Scientist: The surface this antibody Fv covers is mostly helical, with a hydrophobic patch beside a charged stretch. It belongs to a transposon-transfer assisting protein from Clostridia.

The target sequence is MDKKFTVEESNLICIFAGESRTEVIKDISRALKHLEEDALIELSGKVLEKLNGMSDEEFARIDLTAAE

The starting design is VH: EVQLQQSGPELVKPGASVKVSCKASGYGSDGYIMYWVKQSHGKSLEWIGYIFFYFEIASYNQKFKGKATLTVDKSSSTAFMHLNSLTSEDSAVYYCARSRPGGQQIMEYWGQGTSVTVSS VL: DIVLTQSPASLAVSLGQRATISCKASQSVTYGGRSYLNWYQQKPGQPPKLLIYAASNLHSAIPARFSGSGSGTDFTLNIHPVQEEDAATYYCQQQGGHPLTFGGGTKLEIK

Backbone model:
């Protein structure tokens, strides 16, 4: 089953996206420590949940360019 | 190529406010971080804060909370830094710098700098 | 705050020789095997220019005579061979912790 990111989730990932799922998770997790806005904290949490729930191969198939 | 054009020099009186602009050119993507940096007397560099351009959400160096406010106008691709209650200690060159979407979260591209001089 | 101490404060190097600039952090800026330490060059009247990110990665369009090394708290920028256009002030900067901080700078002169 393909995991889809919403437009907002895709835009968050694009700020941090290197090429690997692991690097994106690391970068978002580091940024989350310093976020103060509830909406961005919640969005980051949802993105981390989806990323942790997928494989590297699933992540590699996701087309993030459409979110821009 | 990414270019950042900052507003011109400011000469102001103590107690005044100033708003420095930083316009990014030639891009469709807002997926970057805009950083703001202070440089006093051509010496030490201090990070003021950054703002997630797309989300319009800022994070600040505690030293500059209450002094600086970071905002964006997405329609004009412009970031702003507002400095309030200026004193001579605020006289400096201020830089904007940004990351590249889908890249490292680093100060990769820099504006030309805006000189702010607070005269006594 | 993580304090970055650069040494020397200034140095003069003959054309074609090696310049070595040290940056020492008050606490480690290396996490998960990645060093959050960058190097910038700044010439008078110009903004800083990114040279190296993550301790050792050469930024696009930066000449290979620039190199970075180190981990943890001890980092080095090397310039070899030094050329006339390398006269500038060099800054290290960390993003391993908030607030982001810069070193005090090292002024390189060509003698």
């Amino acid at each position: 089953m393909d995991k889809k990111f919403t437009v907002e989730e895709s835009n968050l990932i694009c700020i941090f996206a290197g090429e690997s799922r692991t690097e994106v998770i690391k970068d978002i997790s580091r940024a989350l420590k310093h976020l103060e806005e509830d909406a961005l904290i919640e969005l980051s949490g949802k993105v981390l949940e989806k990323l942790n729930g997928m494989s590297d191969e699933e992540f590699a198939r996701i087309d993030l360019t459409a979110a821009e | 190529e990414v270019q950042l054009q900052q507003s011109g020099p400011e000469l102001v009186k103590p107690g005044a406010s100033v708003k420095v602009s930083c316009k990014a050119s030639g891009y469709g993507s807002d997926g970057y971080i805009m950083y703001w940096v202070k440089q006093s007397h051509g010496k030490s560099l201090e990070w003021i804060g950054y703002i997630f351009f797309y989300f319009e959400i800022a994070s600040y160096n505690q030293k500059f909370k209450g002094k600086a406010t970071l905002t964006v106008d997405k329609s004009s691709s412009t970031a702003f830094m507002h400095l309030n209650s200026l004193t001579s200690e605020d006289s400096a060159v201020y830089y904007c710098a940004r990351s590249r979407p889908g890249g490292q979260q680093i100060m990769e591209y820099w504006g030309q700098g805006t000189s702010v001089t607070v005269s006594s | 705050d993580i304090v970055l101490t650069q040494s020397p404060a200034s140095l003069a190097v003959s054309l074609g020789q090696r310049a070595t600039i040290s940056c020492k952090a008050s606490q480690s800026v290396t996490y998960g095997g990645r060093s959050y330490l960058n190097w910038y060059q700044q010439k008078p009247g110009q903004p800083p220019k990114l040279l190296i990110y993550a301790a050792s990665n050469l930024h696009s369009a930066i000449p290979a005579r620039f190199s970075g090394s180190g981990s943890g708290t001890d980092f080095t920028l090397n310039i070899h061979p030094v050329q006339e256009e390398d006269a500038a002030t060099y800054y290290c900067q960390q993003q391993g912790g908030h607030p982001l901080t810069f070193g005090g700078g090292t002024k390189l002169e060509i003698k």

Colleague: All structures and outcomes here are computed, and none is backed by experiment. Numbering is sequential along each chain, and residues without a heavy-chain or light-chain label are the target's. Heavy-chain CDR-H2 covers I15, F16, L35 and L40, while the light chain faces E23, R30 and H34. Each candidate is compared with the template, the best design so far.

Scientist: Suppose heavy-chain Y54I is introduced. That CDR-H2 tyrosine lies against E8 and N11 and hydrogen-bonds to both. What happens to binding?

Colleague: It is predicted to weaken, so the template stays. No reliable pose emerges, but isoleucine lacks the ring and hydroxyl that probably suit these polar neighbours.

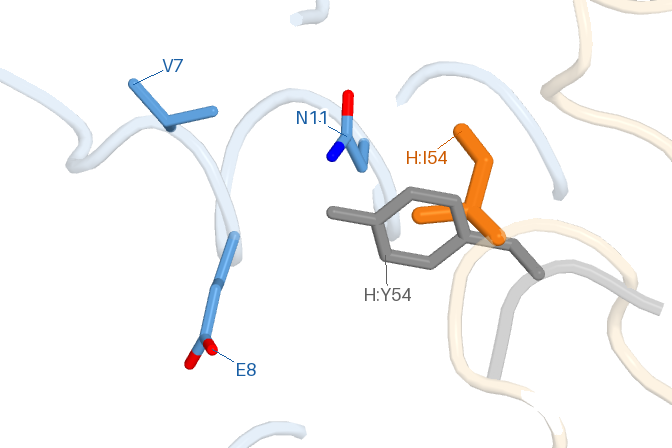
Heavy-chain Y54I near V7, E8 and N11, with the old side chain gray, the new one orange and target residues blue. The close-ups each come from a single predicted structure, whose polar contacts are dashed; the text goes by what most predictions agree on, which may be fewer bonds.

Scientist: Next door, the phenylalanine touches N11, L12, I15, L40 and L43. Is heavy-chain F55Y harmful or helpful?

Colleague: Very harmful, by prediction, and it is dropped. The binder's placement becomes uncertain. I infer that this snug, mostly hydrophobic site has no room for an added hydroxyl.

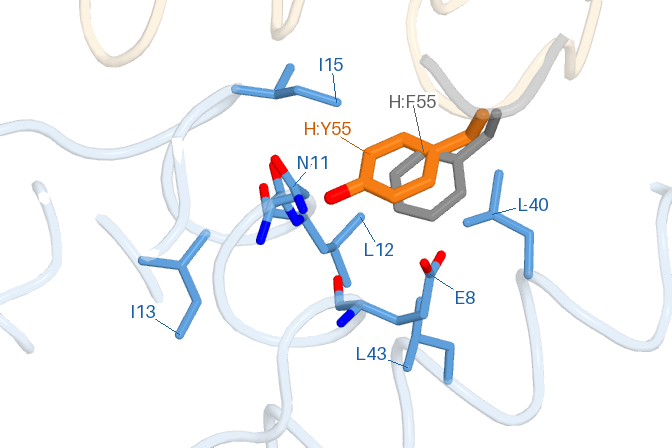
Heavy-chain F55Y laid onto the earlier design's pose, with E8, N11, L12, I15, L40 and L43.

Scientist: Assess heavy-chain G102I in CDR-H3, where the glycine makes a backbone-to-backbone hydrogen bond with C14. Is affinity gained or lost?

Colleague: A large loss is expected, so glycine stays. There is no trustworthy pose to inspect, but a branched side chain may keep the backbones from approaching closely.

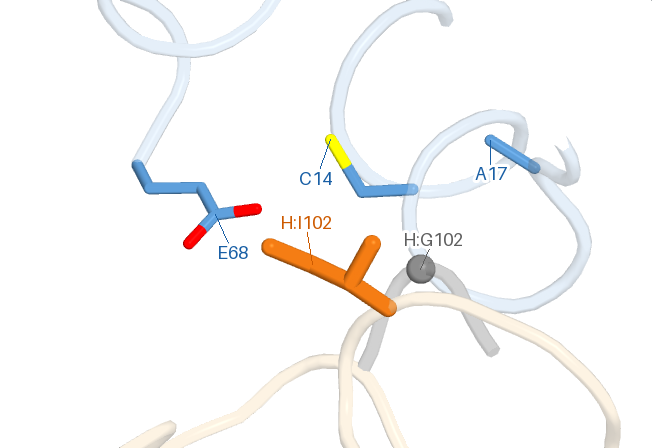
Heavy-chain G102I laid onto the earlier design's pose, near C14, A17 and E68.

Scientist: Suppose we combine heavy-chain I57V with light-chain R34K. The CDR-H2 isoleucine rests on E37 and L40, and the CDR-L1 arginine forms a salt bridge with E23.

Colleague: Binding would likely improve, and this becomes the template. Valine keeps the same partners, lysine pairs with D27 instead, and light-chain Y36 gains a hydrogen bond to D27. Better engagement of that aspartate may explain it, though neither change can be credited alone.

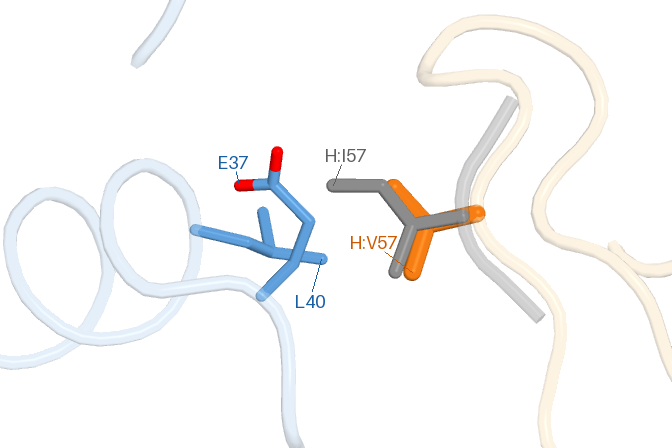
Heavy-chain I57V beside E37 and L40.

Scientist: Does light-chain H98S help or harm? That CDR-L3 histidine sits against H34.

Colleague: It is predicted to harm, so we keep histidine. Serine still reaches H34, but presumably offers it less surface than a ring does.

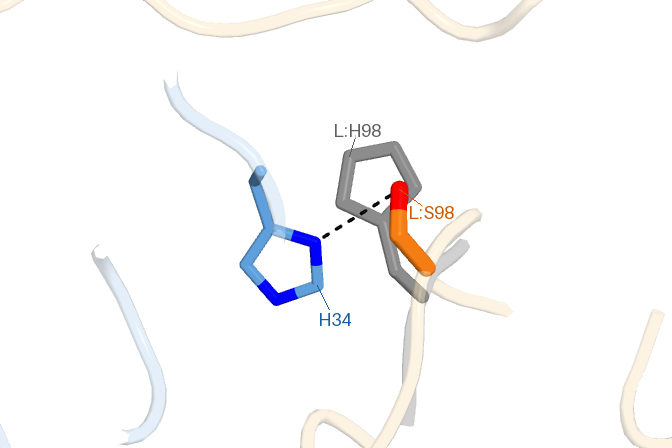
Light-chain H98S beside H34.

Scientist: Assess heavy-chain F52Y/Y54D. The CDR-H2 phenylalanine contacts I15, F16, L35 and L40, and the tyrosine bonds to E8 and N11.

Colleague: Likely to lose affinity, and neither change is kept. The new tyrosine holds I15 and L35 but loses F16 and L40, while aspartate only grazes N11. Heavy-chain F55 picks up E8, and heavy-chain Q105 trades D27 for I15. Poorer hydrophobic packing and the lost hydrogen bonds could both contribute.

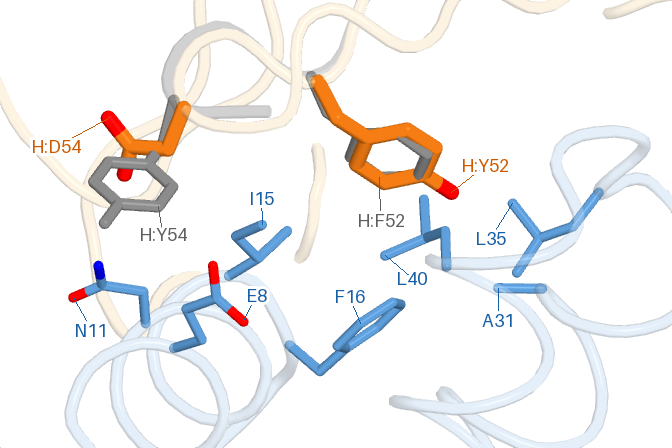
Heavy-chain F52Y/Y54D with E8, N11, I15, F16, L35 and L40.

Scientist: What if heavy-chain F55W puts tryptophan where phenylalanine meets L12, I15, L40 and L43?

Colleague: Binding would probably weaken sharply, so the template stands. No dependable pose is found. With tyrosine also faring badly, the site seems to resist rings larger or more polar than phenylalanine's.

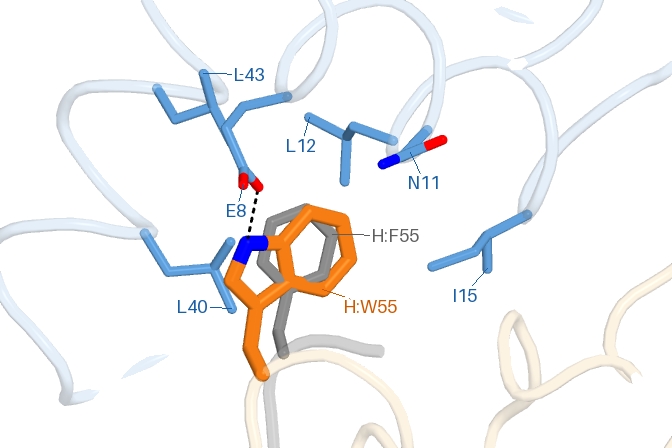
Heavy-chain F55W among E8, N11, L12, I15, L40 and L43.

Scientist: Is light-chain G32Q/G97E harmful or helpful? The first glycine, in CDR-L1, hydrogen-bonds to K26 through its backbone; the second, in CDR-L3, just brushes R30.

Colleague: Helpful in the prediction, and both carry forward. Glutamine keeps the backbone bond and adds packing against K26. Glutamate only skims R30, K33 and H34, though its charge should suit that basic stretch. Either change could be responsible.

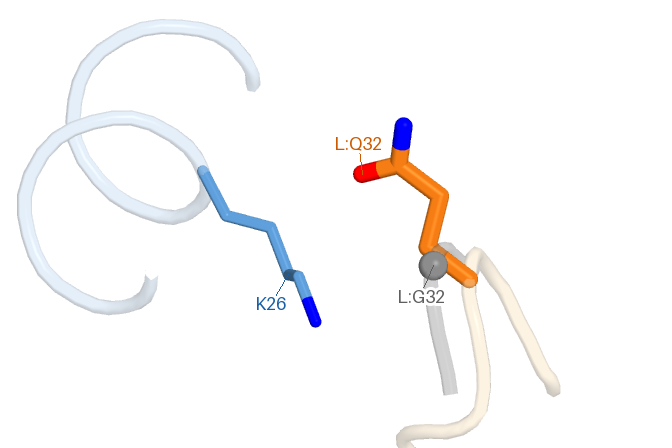
Light-chain G32Q beside K26.

Scientist: Would heavy-chain Q105S with light-chain Y31N gain or lose affinity? The CDR-H3 glutamine lies on F16 and D27, and the CDR-L1 tyrosine on R30.

Colleague: A loss is expected, and the pair is set aside. Serine has only faint contact with I15 and F16, while asparagine still meets R30. Both side chains are smaller, so reduced coverage is a plausible cause.

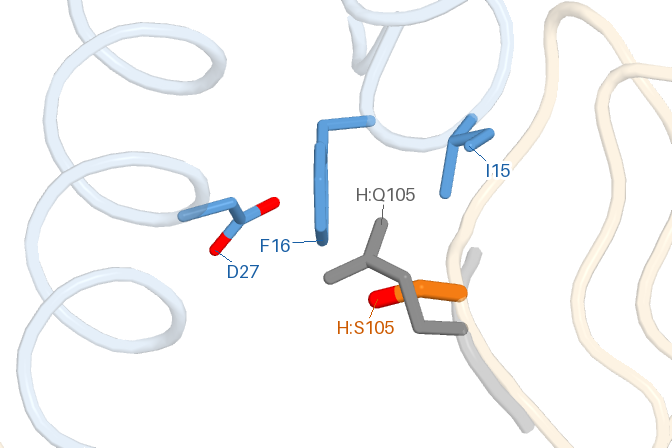
Heavy-chain Q105S with I15, F16 and D27.

Scientist: Suppose heavy-chain Y54E comes with light-chain E97L. In this template the tyrosine bonds to E8 and touches N11, and the glutamate skims R30, K33 and H34.

Colleague: Predicted binding falls steeply, so both are discarded. The new glutamate bonds to N11 but leaves E8, and leucine rests on H34. Light-chain Y31 gains S29, while heavy-chain Q105 loses D27. Placing an acid near E8 and removing one near R30 may both be costly.

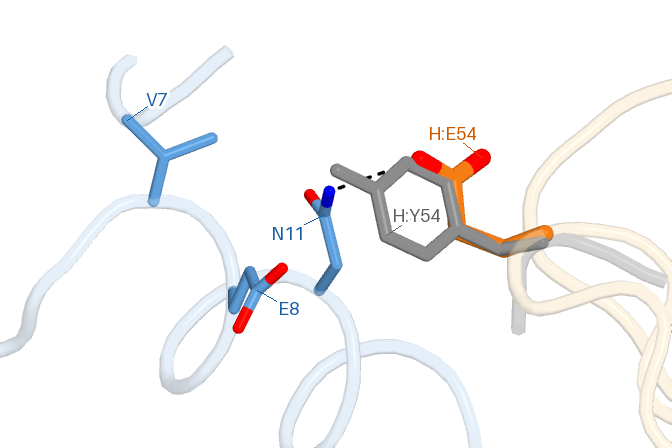
Heavy-chain Y54E near V7, E8 and N11.

Scientist: On the present template, is light-chain H98S harmful or helpful? The histidine still leans on H34.

Colleague: Strongly harmful, the prediction says, so histidine remains. This time the pose cannot be trusted. That again suggests the ring matters, though the contacts don't explain the larger penalty.

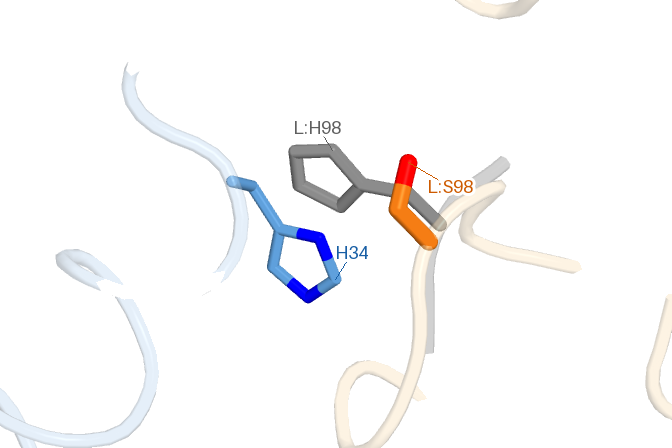
Light-chain H98S with H34.

Scientist: Assess heavy-chain G31L in CDR-H1, where glycine makes only glancing contact with C14 and I15.

Colleague: Likely to gain affinity, and it becomes the template. Leucine nestles against N11, C14 and A66, probably filling space that glycine leaves empty. Heavy-chain Y54 regains its hydrogen bond to N11, while heavy-chain F55 loses touch with that residue.

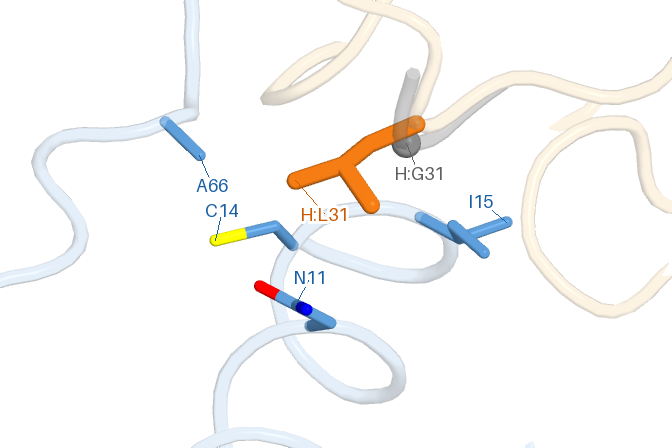
Heavy-chain G31L with N11, C14, I15 and A66.

Scientist: What happens with heavy-chain Y54R/G102T? The tyrosine bonds to E8 and N11, and the glycine to the backbone of C14.

Colleague: Binding would probably be much weaker, and the template is unchanged. Arginine merely grazes N11, A67 and E68, without pairing with E8. Threonine touches C14 but loses the backbone bond. Heavy-chain L31 and heavy-chain Q105 pick up I15, and the latter loses D27. The missing hydrogen bonds likely matter, but the blame can't be divided.

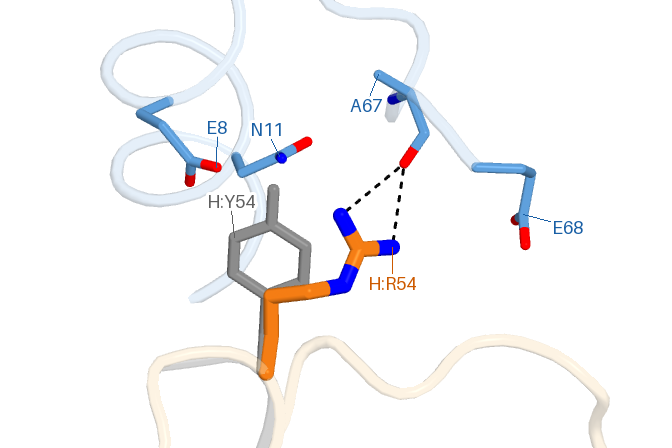
Heavy-chain Y54R near E8, N11, A67 and E68.

Scientist: Is light-chain G96D helpful or harmful? This CDR-L3 glycine hydrogen-bonds to R30 through its backbone.

Colleague: Neither; it is predicted to be roughly neutral and isn't adopted. The backbone bond moves to H34, apparently an even exchange.

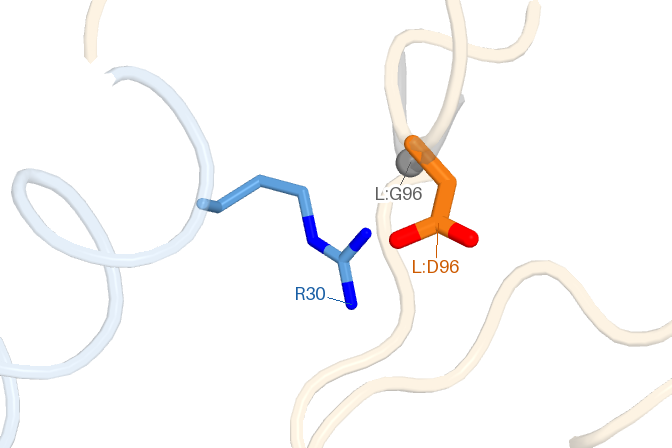
Light-chain G96D near R30.

Scientist: Assess light-chain Y31L/G96D, where the tyrosine lies against R30 and the glycine's backbone bonds to it.

Colleague: Affinity probably holds, and the template stays. Leucine only brushes K26 and R30. Aspartate keeps the backbone bond and forms a salt bridge with R30, but light-chain E97 loses the bridge it has there in this template. One acid seems simply to replace the other.

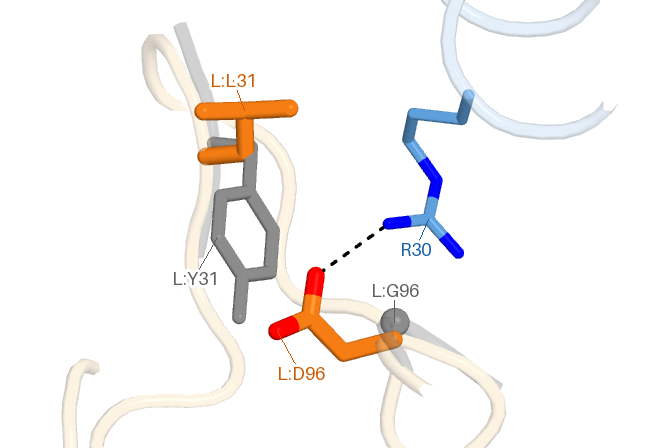
Light-chain Y31L/G96D around R30.

Scientist: Which design comes out best overall?

Colleague: The one carrying heavy-chain G31L/I57V and light-chain G32Q/R34K/G97E. It is predicted to bind far better than the start, with moderate confidence in the modelled interface.

Its sequence is VH: EVQLQQSGPELVKPGASVKVSCKASGYGSDLYIMYWVKQSHGKSLEWIGYIFFYFEVASYNQKFKGKATLTVDKSSSTAFMHLNSLTSEDSAVYYCARSRPGGQQIMEYWGQGTSVTVSS VL: DIVLTQSPASLAVSLGQRATISCKASQSVTYQGKSYLNWYQQKPGQPPKLLIYAASNLHSAIPARFSGSGSGTDFTLNIHPVQEEDAATYYCQQQGEHPLTFGGGTKLEIK

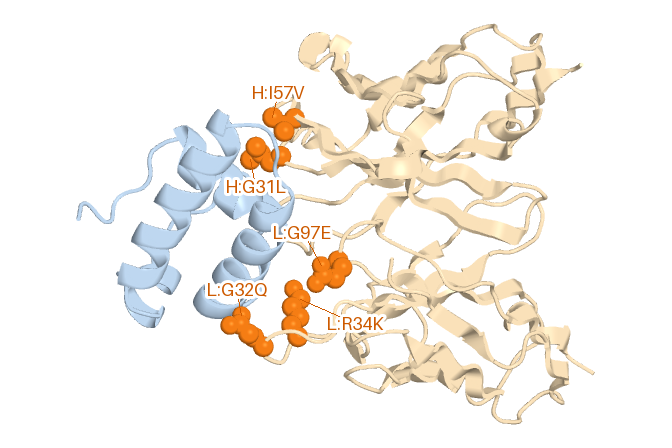
The whole final complex, with the target pale blue, the binder pale orange and side chains that differ from the start as orange spheres.

Scientist: So what does this target want from a binder?

Colleague: Over the hydrophobic patch, the predictions favor phenylalanine at heavy-chain 52 and 55, flanked by aliphatic residues at heavy-chain 33 and 57. They favor leucine at heavy-chain 31 against C14 and A66, tyrosine at heavy-chain 54 for E8 and N11, and glycine at heavy-chain 102 for the backbone bond to C14.

Across the charged stretch, the favored design matches charges: light-chain K34 bridges E23 and D27, light-chain E97 pairs with R30, and heavy-chain K65 with E36. Light-chain Q32 covers K26, light-chain Y36 bonds to D27, heavy-chain Q105 spans F16 and D27, and light-chain H98 meets H34. The choices at heavy-chain 52, 57 and 105 and light-chain 32, 34 and 97 rest on paired changes, while heavy-chain 33 and 65 and light-chain 36 are never varied.

The predictions argue against enlarging heavy-chain F55, putting a branched side chain at heavy-chain 102, giving heavy-chain 54 an aliphatic or charged residue, or shrinking light-chain H98. A second acid near R30 brings no expected gain.